# Fitting a nanobody to a polymerase nucleotidyl transferase domain

On one face of a polymerase nucleotidyl transferase domain-containing protein from Cyanobacteriota, a helix bearing a tryptophan lies beside a strand with accessible backbone groups and a pair of nearby aspartates. This is the surface our nanobody covers. The structures and binding outcomes that follow are computer predictions, based on how a model rates the interface, rather than measurements.

Target sequence: MLRWPSSESVLEAAGRWAERQAAAHPELEAVGVFGSYGRGDAGVGSDLDLLLVLRQCELPIWERLRPWDTADLPLATDLLVYSRREWESLPQWNPKLAATLARDLRWLIAPSPPAATLNQ

Starting nanobody: QLQLQESGPGLVKPSETLSLTCTVSGGSISSVPGYWGWIRQPPGKGLEWIGHILRSGLTIYNPSLENRVTISVDTSKNQFSLKLSSVTAADTAVYYCARFATGGDEAFHRGQGTLVTVSS

Predicted complex (target, then binder):
């Protein structure tokens, strides 16, 4: 008989994982959950979907996943890994994903506000 | 052991649609962790990411190609595919299907590649 972890325990594990990643990877600015766990409607069989926002990233998309070991997470996990610039411009180059994140995204570690010109 | 094999025509006329299939064996697309996608290498150039599909079904495409690219999965045949429309000579390349994995593993696993030539 399969035992599926509760949503609460999955989100707690994701939060701890996010904190460990931020401690080990200074480039990591933010971590969010999206999909069914972000919406709060996860059930048996749901994957964990995470967004990582990096201050800067020069790796090609297919190499970005390698540094992020998800083996300790309780579920199969999808990662999206974008630089801050890519994430902020997402509506221009991937509006479908931008709409999904606008609906679903819930921050485990929130991003800093944009670097502003001096607000006078 | 997981294996990926590209198939499809090696010669495509300009303005037509390049269509390739990746057959996966040694594991199931629906259950093996990772993302399934396509990269290519034009003659004398480095690898270029085309796009990939997450376990959720969400597709992410290279912005320079996004209007011409479709990636789809047929889980009943354990295959995924690439369609690239309106091809030109610039689309001549070795095309690889690939599995992108997170953490610990080789960054990605790809097929042997198939040369597709667009004759002008």
């Amino acid at each position: 008989m399969l035992r599926w972890p509760s949503s609460e325990s999955v989100l707690e594990a994701a939060g701890r994982w996010a904190e460990r990643q931020a401690a080990a990877h200074p480039e990591l600015e933010a971590v969010g959950v999206f999909g069914s766990y972000g919406r709060g409607d996860a059930g048996v069989g749901s994957d964990l979907d995470l967004l990582l926002v990096l201050r800067q990233c020069e790796l090609p998309i297919w190499e970005r996943l390698r540094p992020w070991d998800t083996a300790d997470l309780p579920l199969a996990t999808d990662l999206l890994v974008y630089s801050r610039r890519e994430w902020e411009s997402l509506p221009q180059w991937n509006p479908k994903l931008a709409a999904t994140l606008a609906r679903d995204l819930r921050w485990l570690i929130a991003p800093s506000p944009p670097a502003a010109t001096l607000n006078q | 052991q997981l294996q990926l094999q590209e198939s499809g025509p090696g010669l495509v006329k300009p303005s037509e649609t390049l269509s390739l299939t990746c057959t996966v064996s040694g594991g199931s697309i629906s259950s093996v962790p990772g993302y399934w996608g396509w990269i290519r290498q034009p003659p004398g150039k480095g690898l270029e990411w085309i796009g990939h599909i997450l376990r959720s079904g969400l597709t992410i495409y290279n912005p320079s190609l996004e209007n011409r690219v479709t990636i789809s999965v047929d889980t009943s045949k354990n295959q995924f595919s690439l369609k690239l429309s309106s091809v030109t000579a610039a689309d001549t390349a070795v095309y690889y299907c690939a599995r992108f994995a997170t953490g610990g593993d080789e960054a990605f696993h790809r097929g042997q590649g198939t040369l597709v030539t667009v004759s002008s």

Numbering is sequential along each chain, without an antibody scheme. Initially, the binder's framework and CDR3 loop surround target Trp62, while CDR1 and CDR2 meet the target strand around Asp78. Each round mutates the working design, the best one so far.

## The aspartates and the helix

Round 1 combines R55N with G103E and is disfavored by the calculation. In CDR2, Arg55 forms a salt bridge with target Asp47 and a backbone hydrogen bond to Asp78, whereas asparagine only grazes them. In CDR3, Glu103 keeps little of glycine's already light contact. Either mutation could be responsible.

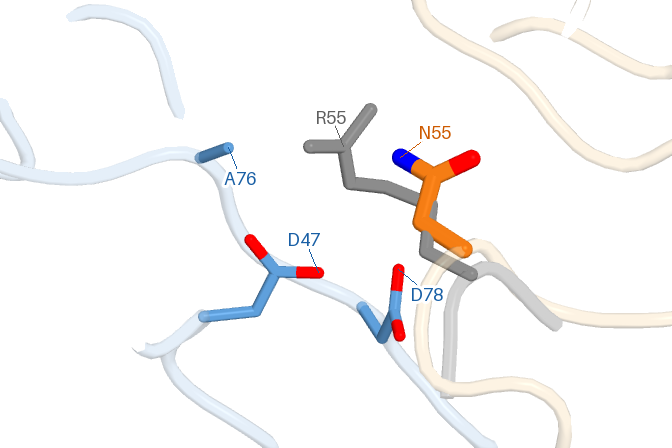
R55N near target Asp47, Ala76 and Asp78, with the old side chain gray, the new one orange and the target blue. In every panel, a dashed line is a polar contact in that particular model; some don't hold up in repeat predictions, and the text doesn't count them.

Round 2, D105S with F108V, is expected to reduce affinity. Binder position 105 has no lasting contact either way. Its CDR3 neighbor Phe108 rests against target Trp62, a contact valine gives up, though the pairing leaves the cause open.

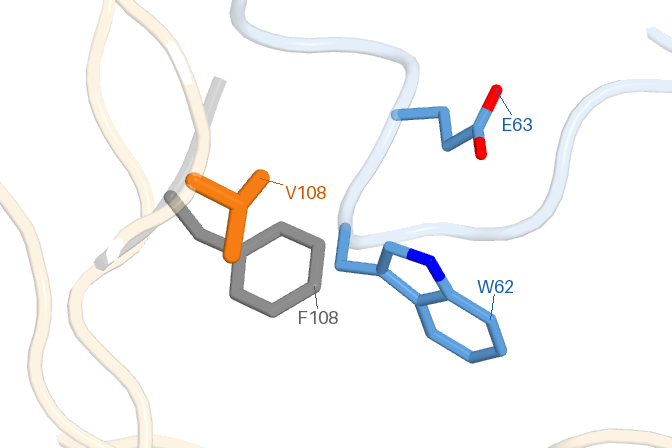
F108V beside target Trp62 and Glu63.

In round 3, Y35F and R55K leave predicted binding about the same. Phe35 in CDR1 loses tyrosine's hydrogen bond to the backbone of target Leu79, but keeps its packing and adds Leu80. Binder Lys55 preserves the salt bridge to target Asp47. Neither is kept.

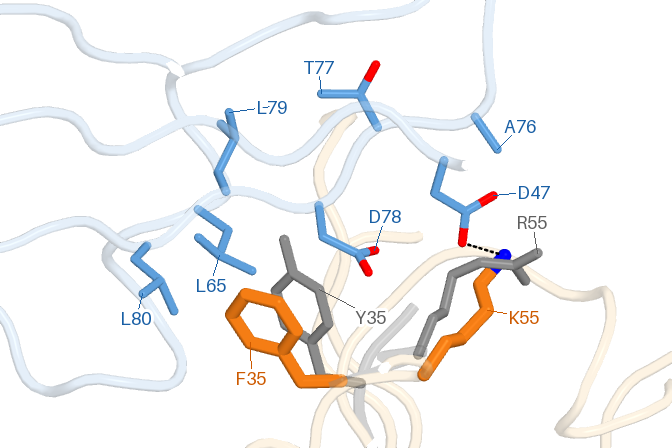
Y35F and R55K with target Asp47, Leu65 and Ala76 through Leu80.

A107G, in round 4, is computed to be roughly neutral and is set aside. Alanine's methyl group in CDR3 leans on target Arg66, while glycine only brushes Arg66 and Trp62. That packing apparently contributes little here.

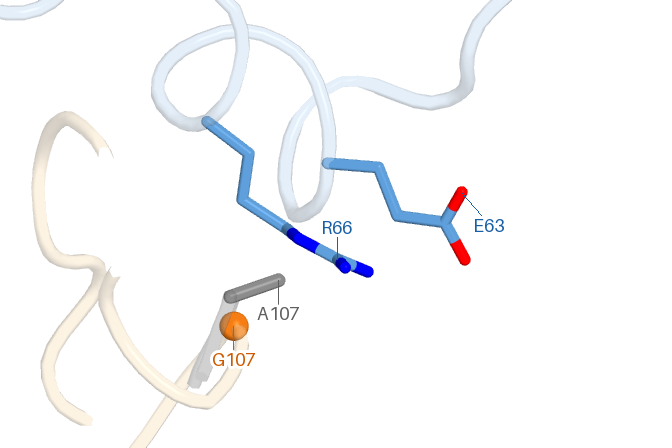
A107G near target Glu63 and Arg66.

Round 5 introduces L54K and A101L, giving what is expected to be a much weaker binder. Beforehand, CDR2's Leu54 sits against target Leu80 and CDR3's Ala101 skims target Leu65. The variant cannot be placed reliably. A charge at a hydrophobic contact or crowding from the larger leucine might explain it.

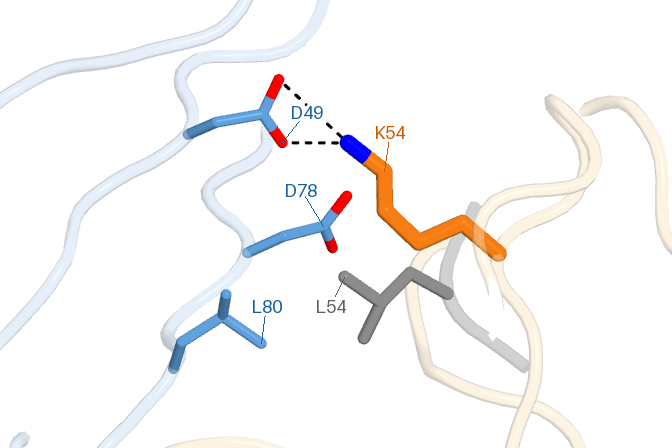
L54K with target Asp49, Asp78 and Leu80.

Round 6 tries F108K, with essentially no change in predicted affinity. Lysine abandons target Trp62, and the binder also loses Arg55's contacts with target Asp78 and Ala107's with target Arg66. The ring at 108 thus seems dispensable, so its loss alone is a poor explanation for round 2. The starting sequence remains the working design.

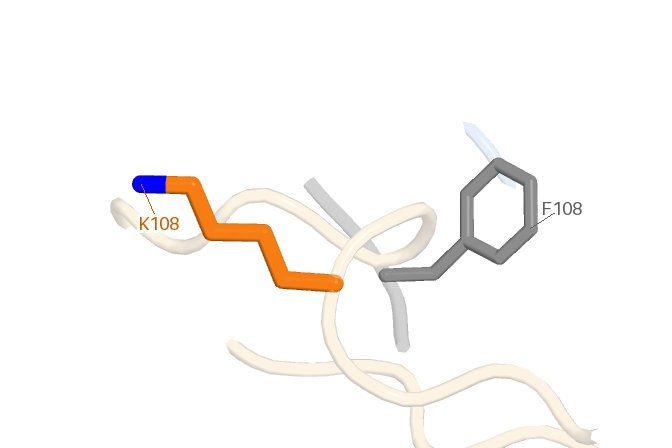
F108K, with the old binder laid onto the new pose and no target residue close enough to draw.

## Around the rim of the site

Round 7 pairs I60V with G104E and is favored by the calculation. In CDR2, valine trades isoleucine's contact with target Leu97 for Tyr82. In CDR3, Glu104 only grazes target Arg66, as glycine does.

Elsewhere, binder His52 settles against target Ile61 and binder Ser56 gains a hydrogen bond to target Asp78. The binder gives up Arg55's salt bridge, Tyr35's packing against target Leu79 and Thr102's hydrogen bond to target Thr70. The benefit may come from this resettling, and neither mutation can take sole credit. Both enter the working design.

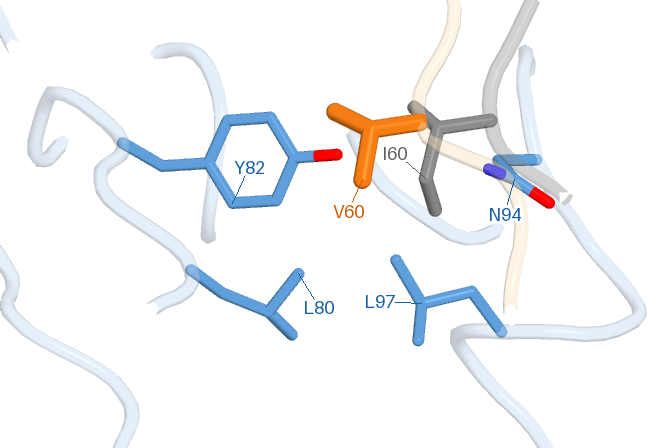
I60V among target Leu80, Tyr82, Asn94 and Leu97.

Y35W and G103E, in round 8, are computed to be unfavorable. Binder Trp35 still bonds to target Leu79's backbone and adds packing against Ile61 and Leu79. Glu103, however, loses the backbone-to-backbone hydrogen bond that binder Gly103 now makes with target Arg66. The binder's new His52 and Ser56 contacts also disappear, although its salt bridge returns. Glycine's flexibility may matter, but so may tryptophan's bulk.

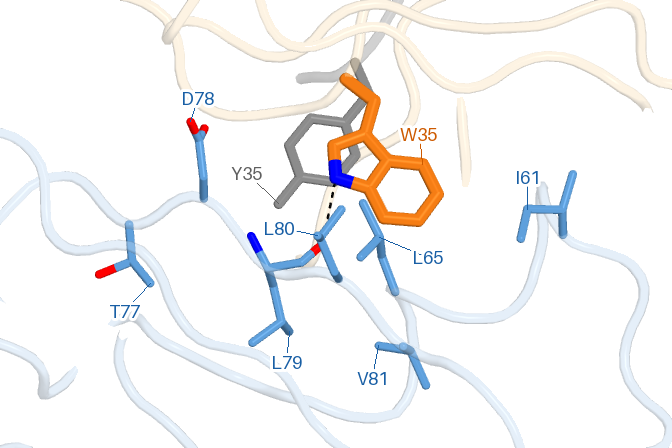
Y35W with target Ile61, Leu65 and Thr77 through Val81.

Round 9 places S31R and P33N in CDR1 and is expected to reduce affinity. Neither original residue holds the target, and Asn33 scarcely reaches target Asp78. Binder His52 leaves target Ile61, while binder Leu58 meets target Thr100 and the Arg55 salt bridge reappears. These mixed shifts offer no clear explanation.

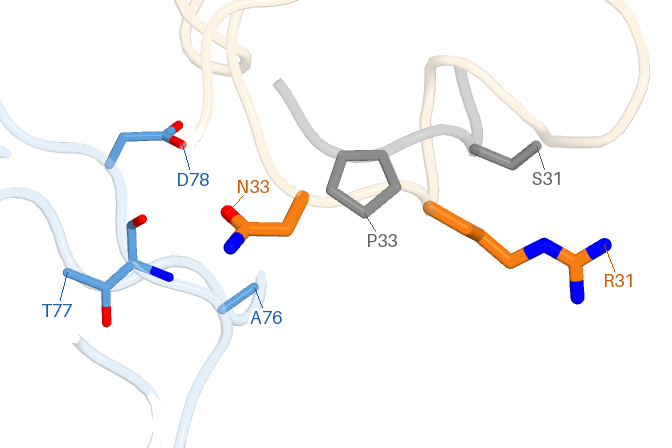
P33N and S31R with target Ala76, Thr77 and Asp78.

With E106R, round 10 yields what is expected to be a weaker binder. Glu106 in CDR3 has no stable partner, and arginine comes just within reach of target Arg66. Repulsion between the positive charges is a plausible cause.

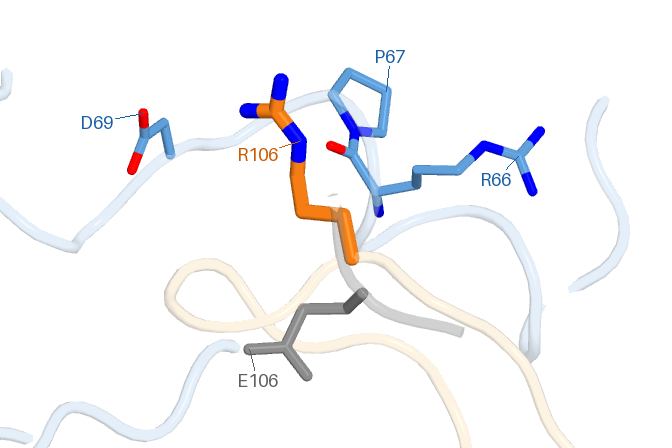
E106R near target Arg66, Pro67 and Asp69.

## The strand and its neighbors

Round 11 brings P33N and R55N together, and the calculation strongly disfavors them. Binder Pro33 has no regular contact to lose, but Arg55 lies against target Asp78 and bonds to it through its backbone. No dependable binding pose emerges. Each mutation has appeared in an unfavorable pair before, but neither is tested alone.

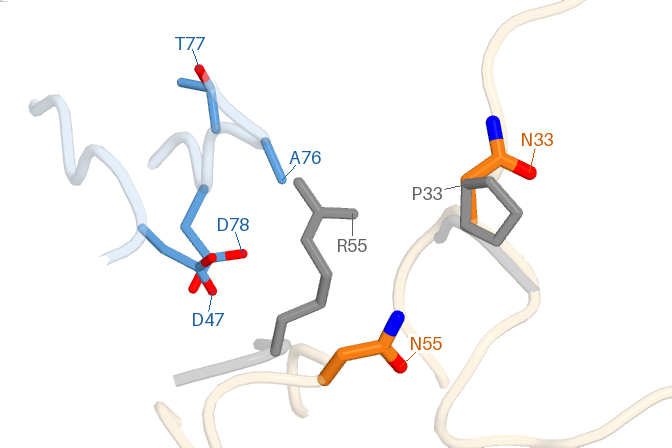
R55N and P33N, laid onto the earlier design's pose, near target Asp47 and Ala76 through Asp78.

In round 12, T59F with T102V is computed to be unfavorable. Binder position 59 keeps its backbone hydrogen bond to target Asn94. In CDR3, Thr102 nestles against target Leu65, whereas the similarly sized valine touches it only loosely. The missing hydroxyl may help position the loop, though Phe59 could also carry a cost.

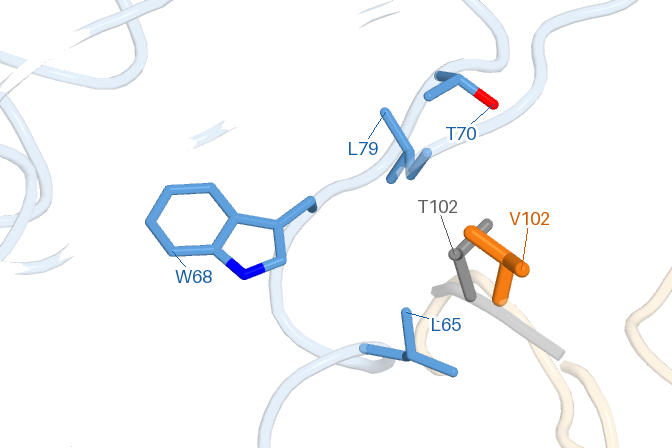
T102V among target Leu65, Trp68, Thr70 and Leu79.

L58F and G103E, in round 13, are expected to reduce affinity sharply. They alter CDR2's contact with target Phe34 and the CDR3 glycine bonded to target Arg66, and the resulting pose is too uncertain to read. Every pair containing G103E has fared poorly, which casts suspicion on it without clearing the larger ring.

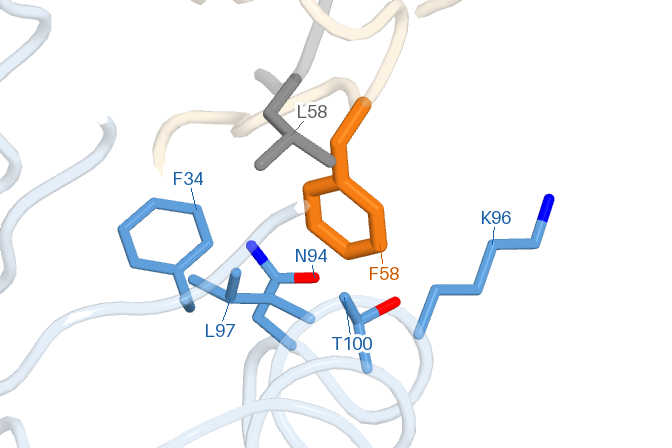
L58F with target Phe34, Asn94, Lys96, Leu97 and Thr100.

Round 14 makes L54R and L58I, a pair computed to be highly unfavorable. In the working design, Leu54 lies against target Asp78 and Leu80, and binder Leu58 against target Phe34. The variant finds no convincing placement. As in round 5, a positive charge may suit position 54 poorly despite the nearby aspartate, though again a second mutation is involved.

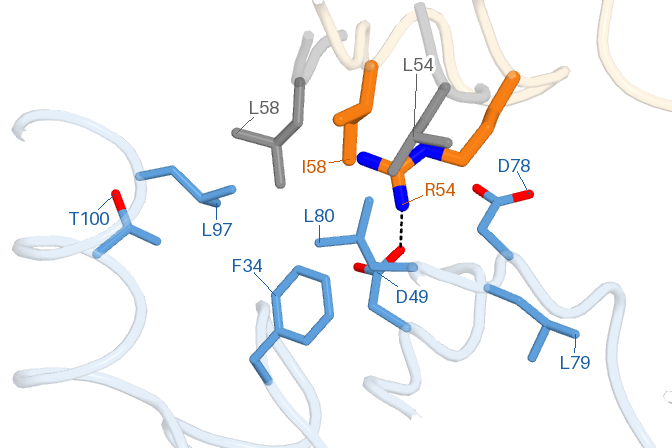
L54R and L58I with target residues including Phe34, Asp78 and Leu80.

Round 15 tests R55Y, which is expected to enhance affinity greatly. Tyrosine retains the backbone hydrogen bond to target Asp78, but its packing shifts from that residue to Ala76 and Thr77. Binder Tyr35 also gains a hydrogen bond to target Thr77's backbone. With arginine's salt bridge already absent from the working design, a flat ring probably fits this surface better than a flexible, charged chain. R55Y is carried forward.

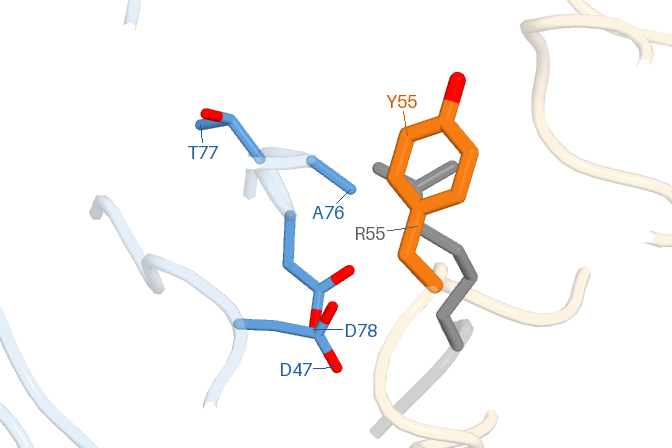
R55Y beside target Asp47, Ala76, Thr77 and Asp78.

## Across the helix and strand

F100M, in round 16, is strongly disfavored by the calculation. Phe100 in CDR3 presses against target Trp62, while methionine merely brushes Ile61 and Leu65. Binder Trp49 and Ala107 lose their hold on that tryptophan too, suggesting that the phenyl ring organizes the surrounding hydrophobic cluster.

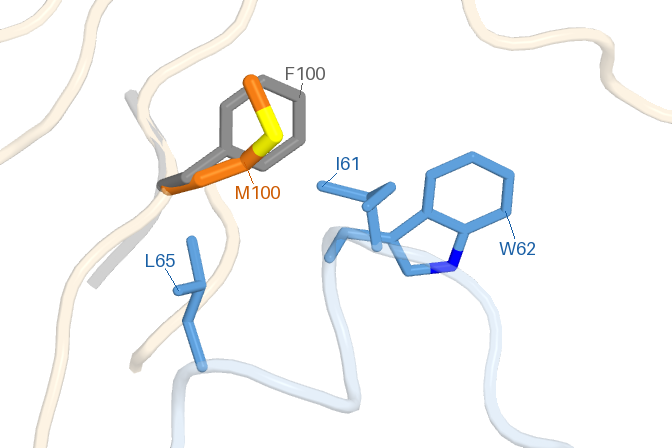
F100M with target Ile61, Trp62 and Leu65.

Round 17's Y35P is expected to make a far weaker binder. Proline still meets target Leu65 but loses the packing against Asp78 and the hydrogen bonds to the Thr77 and Leu79 backbone. Binder Tyr55 shifts from target Thr77 to Asp47, and binder Ser56 loses a hydrogen bond to target Asp78. Since phenylalanine is tolerated in round 3, the missing ring or proline's constrained backbone may matter more than the hydroxyl.

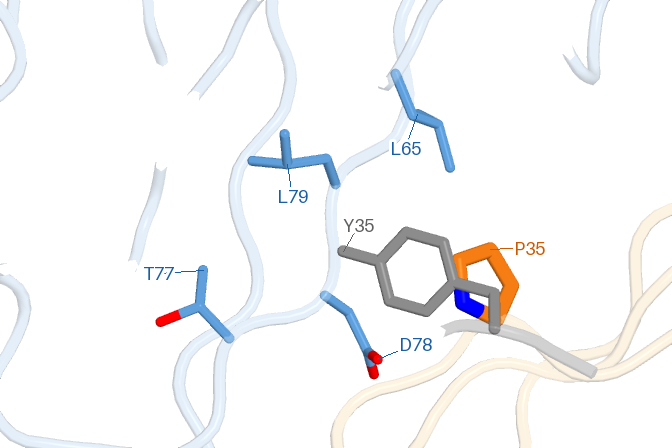
Y35P near target Leu65, Thr77, Asp78 and Leu79.

In round 18, S56T is computed to be very unfavorable. Ser56 in CDR2 bonds to target Asp47 and Asp78 through its backbone, and to Asp78 through its hydroxyl. Threonine keeps the Asp78 bonds but only rests against Asp47. Its extra methyl group may crowd a closely fitted polar site.

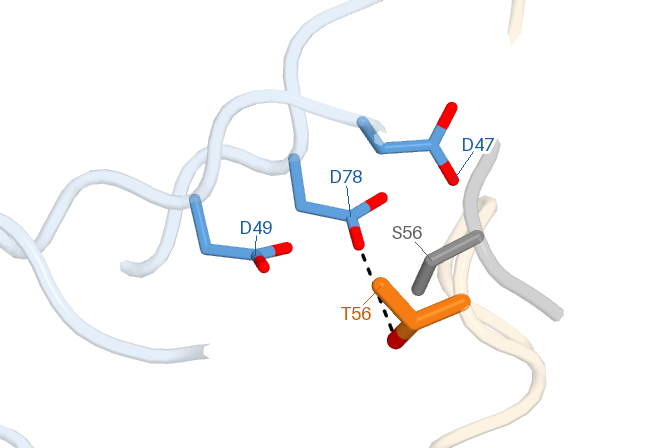
S56T among target Asp47, Asp49 and Asp78.

## What this surface asks of a binder

The best design overall carries I60V, G104E and R55Y, and is expected to be a much stronger binder than the starting nanobody, with a confidently predicted interface.

Final sequence: QLQLQESGPGLVKPSETLSLTCTVSGGSISSVPGYWGWIRQPPGKGLEWIGHILYSGLTVYNPSLENRVTISVDTSKNQFSLKLSSVTAADTAVYYCARFATGEDEAFHRGQGTLVTVSS

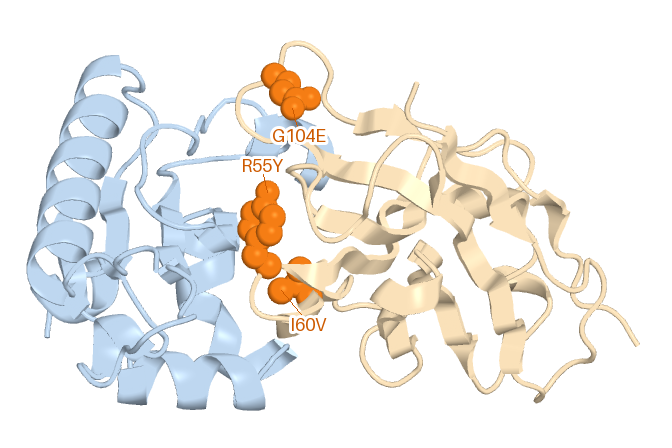
The final complex, with the target pale blue, the binder pale orange and the side chains changed by R55Y, I60V and G104E as orange spheres.

Along the target strand, the predictions favor aromatic rings at binder positions 35 and 55, with a small serine at 56 bonding to the aspartates. At the helix, they favor binder Phe100 against target Trp62, surrounded by the framework's hydrophobic Ile39, Leu47 and Trp49. Binder positions 107 and 108 appear more forgiving, at least in the starting design.

Paired mutations give less certain support for the binder's leucines at 54 and 58, Thr102, Gly103, and Val60 together with Glu104. The predictions argue against proline at 35, threonine at 56, methionine at 100, arginine at 106 and probably a positive charge at 54. Even beside the target's aspartates, they seem to reward close fit and backbone hydrogen bonds more than an opposing charge.